Mutations in an antibody Fv directed at human PPT2

The target was human lysosomal thioesterase PPT2.

Target sequence: SYKPVIVVHGLFDSSYSFRHLLEYINETHPGTVVTVLDLFDGRESLRPLWEQVQGFREAVVPIMAKAPQGVHLICYSQGGLVCRALLSVMDDHNVDSFISLSSPQMGQYGDTDYLKWLFPTSMRSNLYRICYSPWGQEFSICNYWHDPHHDDLYLNASSFLALINGERDHPNATVWRKNFLRVGHLVLIGGPDDGVITPWQSSFFGFYDANETVLEMEEQLVYLRDSFGLKTLLARGAIVRCPMAGISHTAWHSNRTLYETCIEPWLS

Starting Fv, numbered sequentially along each chain: VH: QVQLVQSGAEVKKPGSSVKVSCKASGGTFSDYAISWVRQAPGQGLEYLGYIIPIFGTANYNEKFKGRVTITADKSTSTAYMELSSLRSEDTAVYYCARTQYDILTGYSDHDYWGQGTMVTVSS VL: DVVMTQSPLSLPVTLGQPASISCRSSQSLVYRDGNTFLNWFQQRPGQSPRRLIYKVSNRDSGVPDRFSGSGSGTDFTLKISRVEAEDVGVYYCMQGTHSPYTFGQGTKLEIK

Predicted structure:
Amino acid sequence: SYKPVIVVHGLFDSSYSFRHLLEYINETHPGTVVTVLDLFDGRESLRPLWEQVQGFREAVVPIMAKAPQGVHLICYSQGGLVCRALLSVMDDHNVDSFISLSSPQMGQYGDTDYLKWLFPTSMRSNLYRICYSPWGQEFSICNYWHDPHHDDLYLNASSFLALINGERDHPNATVWRKNFLRVGHLVLIGGPDDGVITPWQSSFFGFYDANETVLEMEEQLVYLRDSFGLKTLLARGAIVRCPMAGISHTAWHSNRTLYETCIEPWLS
Amino acid sequence: QVQLVQSGAEVKKPGSSVKVSCKASGGTFSDYAISWVRQAPGQGLEYLGYIIPIFGTANYNEKFKGRVTITADKSTSTAYMELSSLRSEDTAVYYCARTQYDILTGYSDHDYWGQGTMVTVSS
Amino acid sequence: DVVMTQSPLSLPVTLGQPASISCRSSQSLVYRDGNTFLNWFQQRPGQSPRRLIYKVSNRDSGVPDRFSGSGSGTDFTLKISRVEAEDVGVYYCMQGTHSPYTFGQGTKLEIK
């Protein structure tokens, strides 16, 4: 039988968004128990990410306990950051495949089509002023906002991303790295036509330098220093990169070709 | 410069609701926090919550959980505070304020407060 | 909630003399970025509050240099080096580090 699958949604999202993904899993892996966590839905997804991590931790414990053989995580968009932090703080997780579905793993710096409802045109150059304050850090978007032109402020003010990336010293960093390294596979999914994740290479742990030139994962200090285990996982053959063009941000969980190519092989 | 103008005084009965407006002019509205603070007659200041209009959601003082709603309308540069299930102890002057600063730019802007809105709750 | 305790609650002062107001928090006000969001406000009779000091010791624009703030962690002080008649009012400390943000009880400054 197949390992259970836990699905974690993104910003302004709900469990209904994953109905097609559930259909694909049922067709290719019949009998798989799939749980789409119904926490922090809609506007609740703006709650601080550490609060979300704690809530999702409480929800996944009983599921993992019932499945000693292991589970898989499929984590979409903002949910991929929640899941990565979850894997760092849980010393007893039994996750085999962590599938990161177009998640801003190295942060977000961009005007986006759906974020334009929230952020008027030209806001990305100014958003650092509120995000790198205690008031802004009470909102999830600011927990992973990464302004490459104010990197010193990001490093000092980020309450979440700079910590889980090991970009700022933290007493738990060694333990978090140990816990994250217990994952069997890290499956990175994303693509250039996403339209929301900016740069789209953030889904693959790439990000802008100060000139807005994208540096790939292997050029990032967090990789080179192996701050949270990326270099170790790559050397172990545990990182799978699955880029796919032509998929918009809201379509990752409803594209059959993407599922068959990038997700299905990892749902053992 | 930034100016915050609040709606007028209100007299309300216990159990009803009140909605106070705070219109901002001058400066940028959507990316600064708007706070709500009240002061009962002869008493000190009490924080209700704040909103950052660009996010469209608010952070509340738990004391008022379930009774206070803070919202913003970016198109009119107006913030709102609604307090429901009114009690006599809710009689107070309600202020909106921009009391936060941009820690990154270091500019020496000062805080801006509305003129206050007296809400009286009596039977 | 973080409790902010001011001392004294009433402060009669002779014109031209110094005044000092203490504020103590029930927990550290050092935010995770290293900043301490402890503010001081003045409320003159019949007026809205006005910020005097932000982040412990930084004077707001237009605040006279006779006002100074100091302190760290849980213990903070507002000092007025020479009290003037226009300084009459109530002074509040306020913490902006922990949600919900909270004020001290207030200290009423009067000229005796």
């Amino acid at each position: 039988s197949y390992k259970p699958v836990i699905v974690v949604h993104g910003l302004f999202d709900s469990s209904y968004s994953f109905r097609h993904l559930l259909e694909y899993i049922n067709e290719t892996h019949p009998g798989t128990v799939v749980t789409v966590l119904d926490l922090f839905d809609g506007r609740e997804s703006l709650r601080p990410l550490w609060e979300q991590v704690q809530g999702f931790r409480e929800a996944v414990v009983p599921i993992m306990a019932k499945a000693p053989q292991g589970v898989h995580l499929i984590c979409y968009s903002q949910g991929g950051l929640v899941c990565r932090a979850l894997l760092s703080v849980m010393d007893d997780h039994n996750v085999d495949s962590f599938i990161s579905l177009s998640s801003p793993q190295m942060g977000q710096y961009g005007d986006t089509d759906y974020l334009k409802w929230l952020f008027p045109t030209s806001m990305r150059s100014n958003l650092y002023r509120i995000c790198y304050s205690p008031w802004g850090q009470e909102f999830s978007i600011c927990n992973y906002w990464h302004d490459p032109h104010h990197d010193d402020l990001y490093l000092n003010a980020s309450s979440f991303l700079a910590l889980i990336n090991g970009e700022r010293d933290h007493p738990n960093a060694t333990v978090w790295r140990k816990n994250f390294l217990r994952v069997g596979h890290l499956v990175l999914i994303g693509g250039p036509d996403d339209g929301v994740i900016t740069p789209w290479q953030s889904s693959f742990f790439g990000f802008y330098d100060a000139n807005e030139t994208v540096l790939e994962m292997e050029e990032q200090l967090v990789y080179l220093r192996d701050s949270f285990g990326l270099k170790t996982l790559l050397a172990r053959g545990a990182i799978v990169r699955c880029p796919m063009a032509g998929i918009s941000h809201t379509a990752w969980h409803s594209n059959r070709t993407l599922y068959e190519t990038c997700i299905e092989p990892w749902l053992s | 410069q930034v100016q915050l103008v609040q709606s007028g005084a209100e007299v309300k009965k216990p159990g009803s609701s009140v909605k106070v407006s705070c219109k901002a002019s001058g400066g940028t509205f959507s990316d600064y926090a708007i706070s709500w603070v009240r002061q009962a007659p002869g008493q000190g200041l009490e924080y209700l919550g704040y909103i950052i209009p660009i996010f469209g959601t608010a952070n509340y003082n738990e004391k008022f959980k379930g009774r206070v709603t803070i919202t913003a309308d970016k198109s009119t540069s107006t913030a709102y505070m609604e307090l429901s299930s009114l009690r006599s102890e809710d009689t107070a002057v309600y202020y909106c304020a921009r009391t936060q600063y941009d820690i990154l730019t270091g500019y020496s802007d000062h805080d801006y407060w509305g003129q206050g809105t007296m809400v009286t709750v009596s039977s | 909630d973080v409790v902010m305790t001011q001392s004294p609650l009433s402060l009669p002062v002779t014109l031209g003399q110094p005044a000092s107001i203490s504020c103590r928090s029930s927990q550290s006000l050092v935010y995770r970025d290293g900043n301490t969001f402890l503010n001081w406000f003045q409320q003159r009779p019949g007026q809205s509050p006005r910020r005097l000091i932000y982040k412990v010791s930084n004077r707001d624009s237009g605040v006279p240099d006779r006002f100074s703030g100091s302190g760290s962690g849980t213990d903070f002080t507002l000092k007025i080096s020479r009290v003037e008649a226009e300084d009459v009012g109530v002074y509040y400390c306020m913490q902006g580090t922990h949600s919900p943000y909270t004020f001290g009880q207030g200290t009423k400054l009067e000229i005796k």

All structures and binding changes described here were computed predictions, not experimental observations.

Variant 1. Heavy Gln100 to Asp, heavy Tyr101 to Phe and light Tyr101 to Arg left computed binding about the same. Heavy Asp100 gained a hydrogen bond to target Trp135, while light Arg101 lost the one tyrosine had made. Heavy Phe101 packed against target Ser133, Pro134 and Trp135. The starting Fv remained the parent sequence.

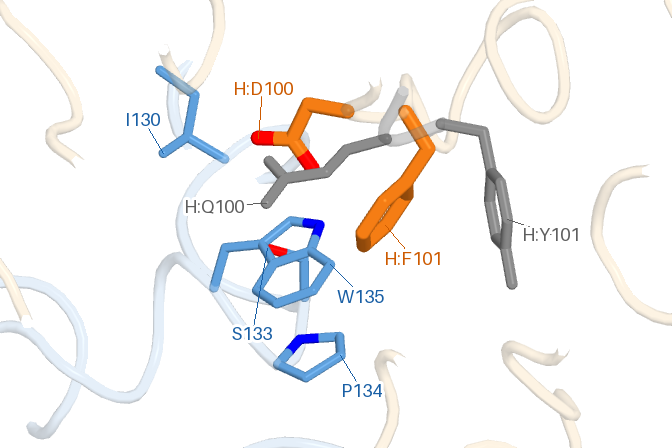
Heavy Tyr101 to Phe and Gln100 to Asp, with old side chains gray, new ones orange, and target Ile130, Ser133, Pro134 and Trp135 blue. These views use one predicted model apiece and draw its polar contacts as dashes; only those that persist from model to model count as bonds in the text.

Variant 2. Heavy Thr105 to Tyr with light Ser99 to Trp was neither favored nor disfavored by the calculation, and was not kept. Despite their size, the new rings only grazed target Arg129 and Glu138, respectively.

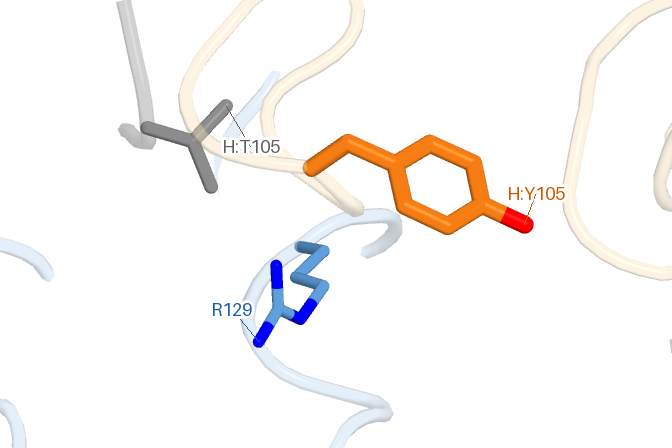
Heavy Thr105 to Tyr near target Arg129, with the old binder superimposed on the new pose.

Variant 3. Heavy Gln100 to Tyr was predicted to weaken binding and was discarded. Glutamine had rested against target Trp135, whereas the tyrosine variant could not be placed reliably. The rigid ring may have been too bulky there.

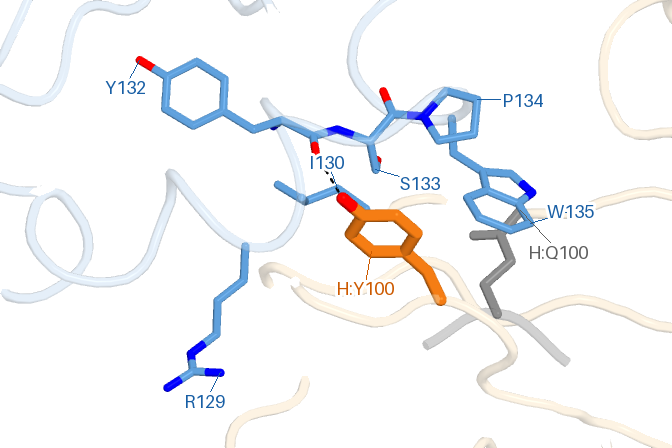
Heavy Gln100 to Tyr, with target Arg129, Tyr132, Pro134 and Trp135.

Variant 4. With heavy Tyr101 to Phe and light Tyr101 to Arg, computed binding went up sharply. Heavy Tyr101 had only brushed target Trp135, but the less polar phenylalanine lay against Ser133, Pro134 and Trp135. Light Arg101 still touched target Trp135 and traded the hydrogen bond to it for a salt bridge with Glu138, which also accepted a hydrogen bond from heavy Tyr50. Both packing and charge pairing probably contributed. Comparison with variant 1 indicated that heavy Asp100 had cancelled the gain in that background. This variant became the parent sequence.

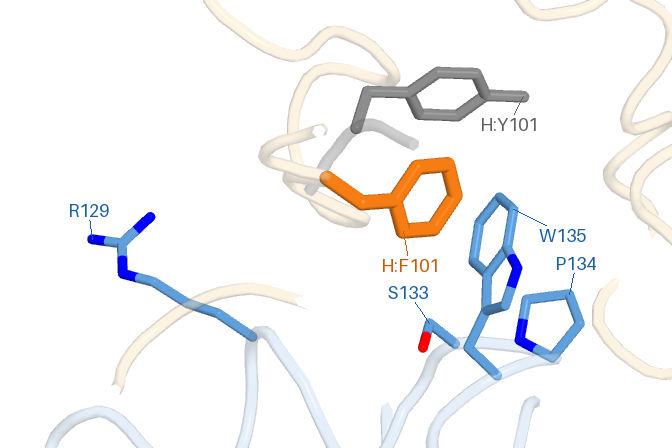
Heavy Tyr101 to Phe, with target Arg129, Ser133, Pro134 and Trp135.

Variant 5. Heavy Thr57 to Ala, heavy Ser108 to Tyr and light Tyr31 to Trp improved the modelled interface. Light Tyr31 had packed against target Pro134 alone, while the broader indole also covered Tyr132, Ser133, Gln137 and Ala157. Heavy Ala57 kept contact with target Phe139 but lost Leu46, and heavy Tyr108 made no lasting contact. The tryptophan was the likeliest contributor, although it was not tested alone. All three mutations entered the parent sequence.

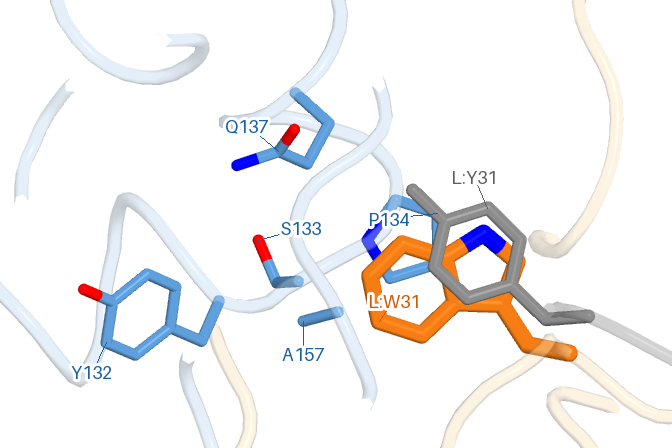
Light Tyr31 to Trp, with target Tyr132, Ser133, Pro134, Gln137 and Ala157.

Variant 6. Heavy Leu104 to Tyr and heavy His110 to Met were predicted to impair binding and were dropped. Heavy Tyr104 lost leucine's marginal contact with target Arg129, and neither residue at heavy position 110 engaged the target. These small differences did not explain the decline.

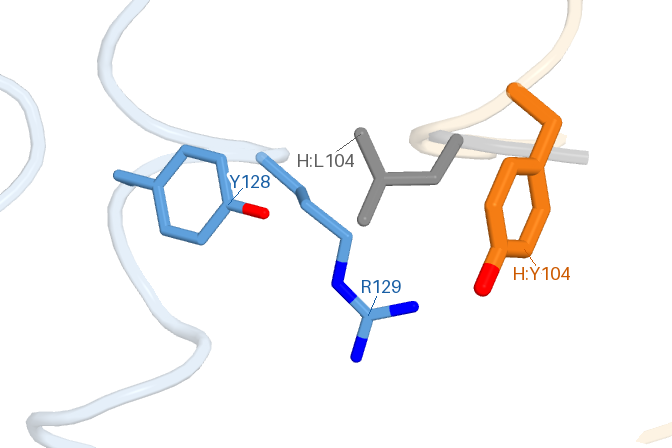
Heavy Leu104 to Tyr, with target Tyr128 and Arg129.

Variant 7. Heavy Thr105 to Tyr and light Phe37 to Tyr made little difference to computed binding. Heavy Tyr105 reached target Trp135, which threonine had not. Light Tyr37 touched target Pro134 and Trp135 as phenylalanine had, and its hydroxyl found no target partner. The parent sequence was retained.

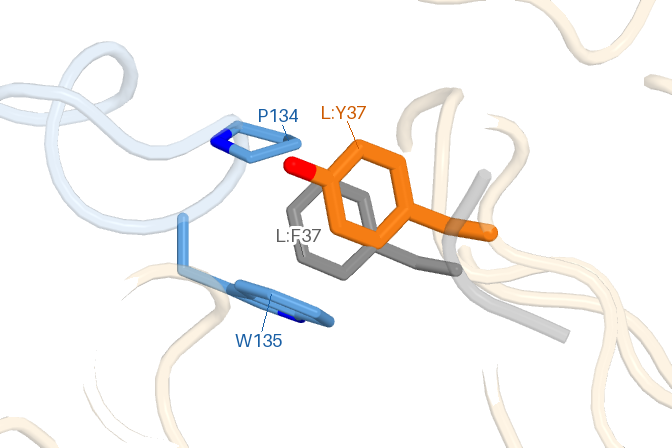
Light Phe37 to Tyr, with target Pro134 and Trp135.

Variant 8. Heavy Thr99 to Val, Gln100 to Asp, Thr105 to Tyr and His110 to Met, combined with light Phe37 to Tyr, left predicted binding essentially unchanged. Heavy Val99 packed against target Trp135, which threonine had only skimmed. The other three heavy positions had no stable contact before or after, and light Tyr37 preserved the existing ones. The combination was set aside.

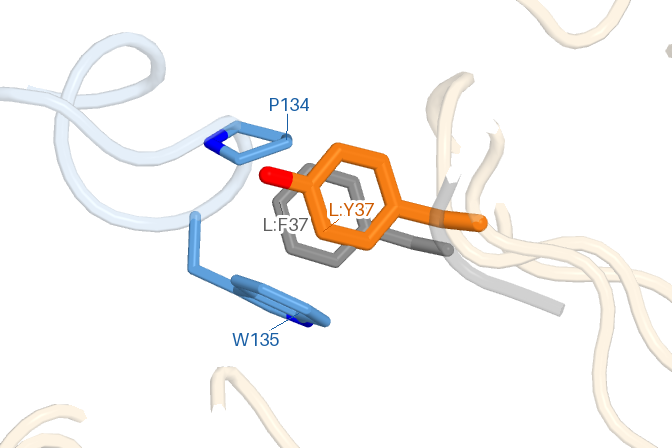
Light Phe37 to Tyr beside target Pro134 and Trp135.

Variant 9. Heavy Asp31 to Ser, heavy His110 to Met and light Ser99 to Trp were neutral in the calculation and were not adopted. Heavy position 31 exchanged a faint contact with target Arg129 for one with Leu118. Heavy Met110 stayed unengaged, and light Trp99, like serine, only brushed target Glu138. Elsewhere, heavy Ile54 gained a backbone hydrogen bond to target Trp117, while heavy Tyr50 lost its bond to the target Trp135 backbone.

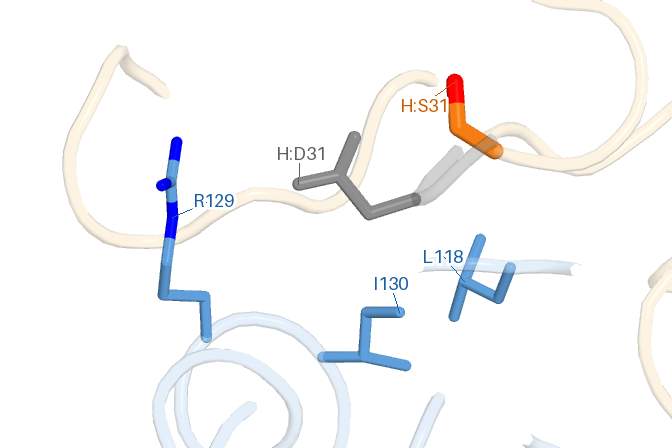
Heavy Asp31 to Ser, with target Leu118, Arg129 and Ile130.

Variant 10. After heavy Asp31 to Ser, Thr99 to Val and His110 to Met, computed binding stayed level. Heavy Val99 again met target Trp135 and heavy Met110 grazed it, while heavy Ser31 had no persistent partner. The extra nonpolar contact was apparently insufficient, and the parent sequence stood.

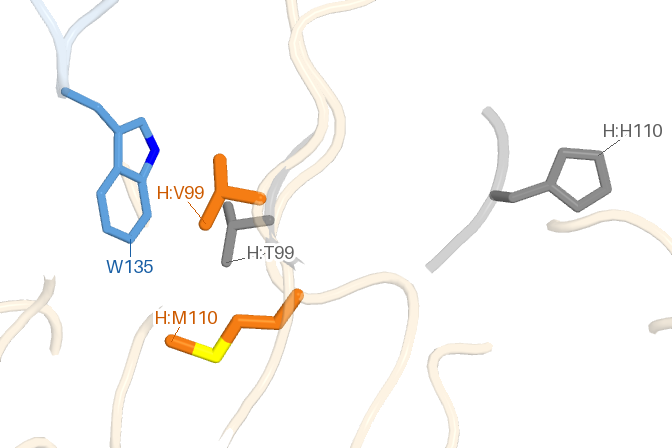
Heavy Thr99 to Val and His110 to Met, with target Trp135.

Variant 11. Heavy Thr99 to Val, Thr105 to Tyr and Tyr112 to Val, together with light Phe37 to Tyr, were predicted to strengthen binding. Heavy Val99, with a methyl in place of threonine's hydroxyl, packed against target Trp135, while light Tyr37 kept only Pro134. Heavy Tyr108 now touched target Ser133 and hydrogen-bonded to Trp135 through its own backbone. Heavy positions 105 and 112 had no stable contact before or after. Only the two valines distinguished this variant from variant 7, and heavy Val99 had brought no gain in variants 8 and 10. Heavy Val112 may therefore have helped indirectly, perhaps by repositioning the loop. All four mutations joined the parent sequence.

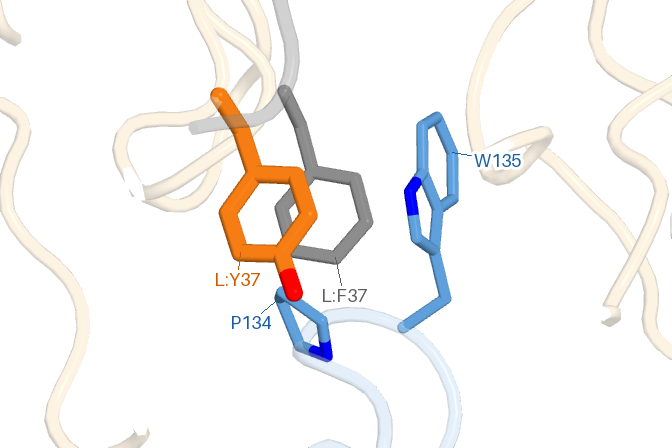
Light Phe37 to Tyr, shown with target Pro134 and Trp135.

Variant 12. Light Asn58 to Asp and light Ser99 to Trp left the modelled interface no better or worse, and neither was kept. Light position 58 remained out of contact. Light Trp99 packed against target Glu138 more fully than serine had, but heavy Phe55 lost target Phe139 and Ile141, possibly offsetting this.

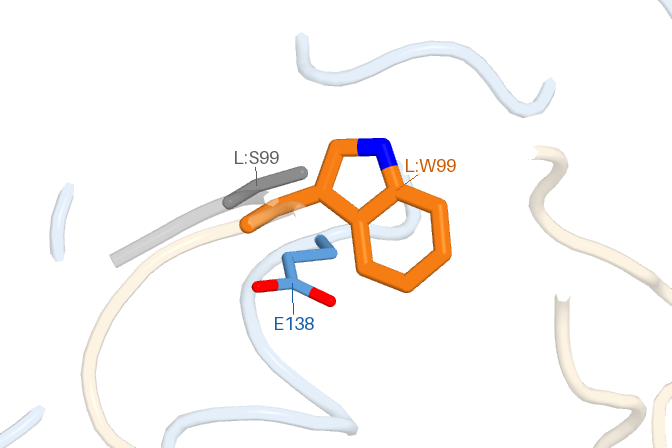
Light Ser99 to Trp, with target Glu138.

Variant 13. Heavy Gln100 to Asp with light Asn58 to Asp produced no clear change in computed binding. Neither position had been in contact, and only heavy Asp100 came to graze target Arg129, without forming a salt bridge. Heavy Tyr107 gained a hydrogen bond to target Trp135 as heavy Tyr108 lost one, suggesting an even exchange. The parent sequence was unchanged.

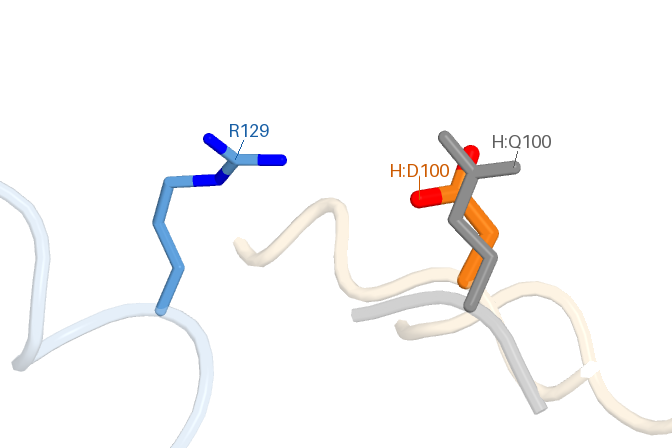
Heavy Gln100 to Asp, with target Arg129.

Variant 14. Heavy Asp109 to Gly, light Asn58 to Asp and light Ser99 to Trp were predicted to leave binding much as it was. The first two positions lacked target contacts before and after. Light Trp99 again settled against target Glu138 without net benefit, and the mutations were not carried forward.

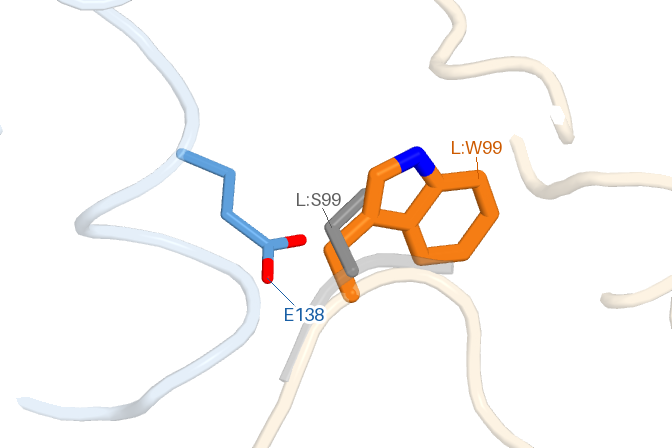
Light Ser99 to Trp beside target Glu138.

Variant 11 was the best design overall, with a confidently modelled interface and predicted binding far above that of the starting Fv.

Final sequence: VH: QVQLVQSGAEVKKPGSSVKVSCKASGGTFSDYAISWVRQAPGQGLEYLGYIIPIFGAANYNEKFKGRVTITADKSTSTAYMELSSLRSEDTAVYYCARVQFDILYGYYDHDVWGQGTMVTVSS VL: DVVMTQSPLSLPVTLGQPASISCRSSQSLVWRDGNTYLNWFQQRPGQSPRRLIYKVSNRDSGVPDRFSGSGSGTDFTLKISRVEAEDVGVYYCMQGTHSPRTFGQGTKLEIK

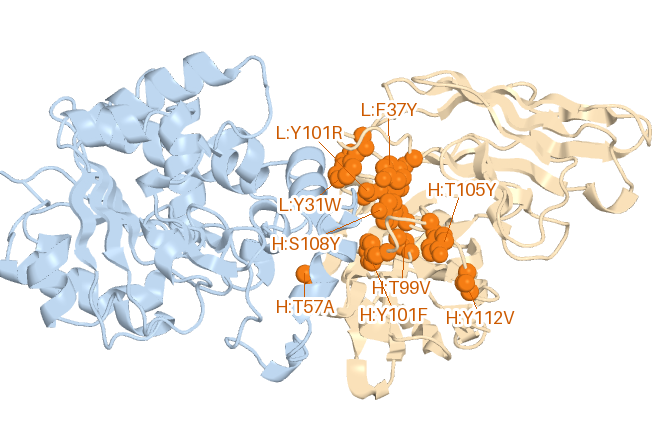
The final complex, with the target pale blue, the Fv pale orange and side chains that differ from the start as orange spheres.

The predictions favored a binder that surrounded target Pro134 and Trp135 with aromatic and nonpolar side chains: phenylalanine at heavy 101, valine at heavy 99, a broad tryptophan at light 31 and an aromatic ring at light 37. They also favored polar partners for target Glu138, namely arginine at light 101 and tyrosine at heavy 50. The gains all came from combinations, which included residues without direct contacts, such as heavy Val112. Heavy Ile52, Ile54 and Phe55, never varied, covered a hydrophobic surface that included target Phe119, Met123, Ile130 and Phe139.

The calculation disfavored tyrosine at heavy 100, the pairing of heavy Tyr104 with Met110, and heavy Asp100 in one background, although later variants tolerated it. Variants carrying light Trp99, light Asp58 or heavy Ser31 offered no predicted advantage, even when they added contacts.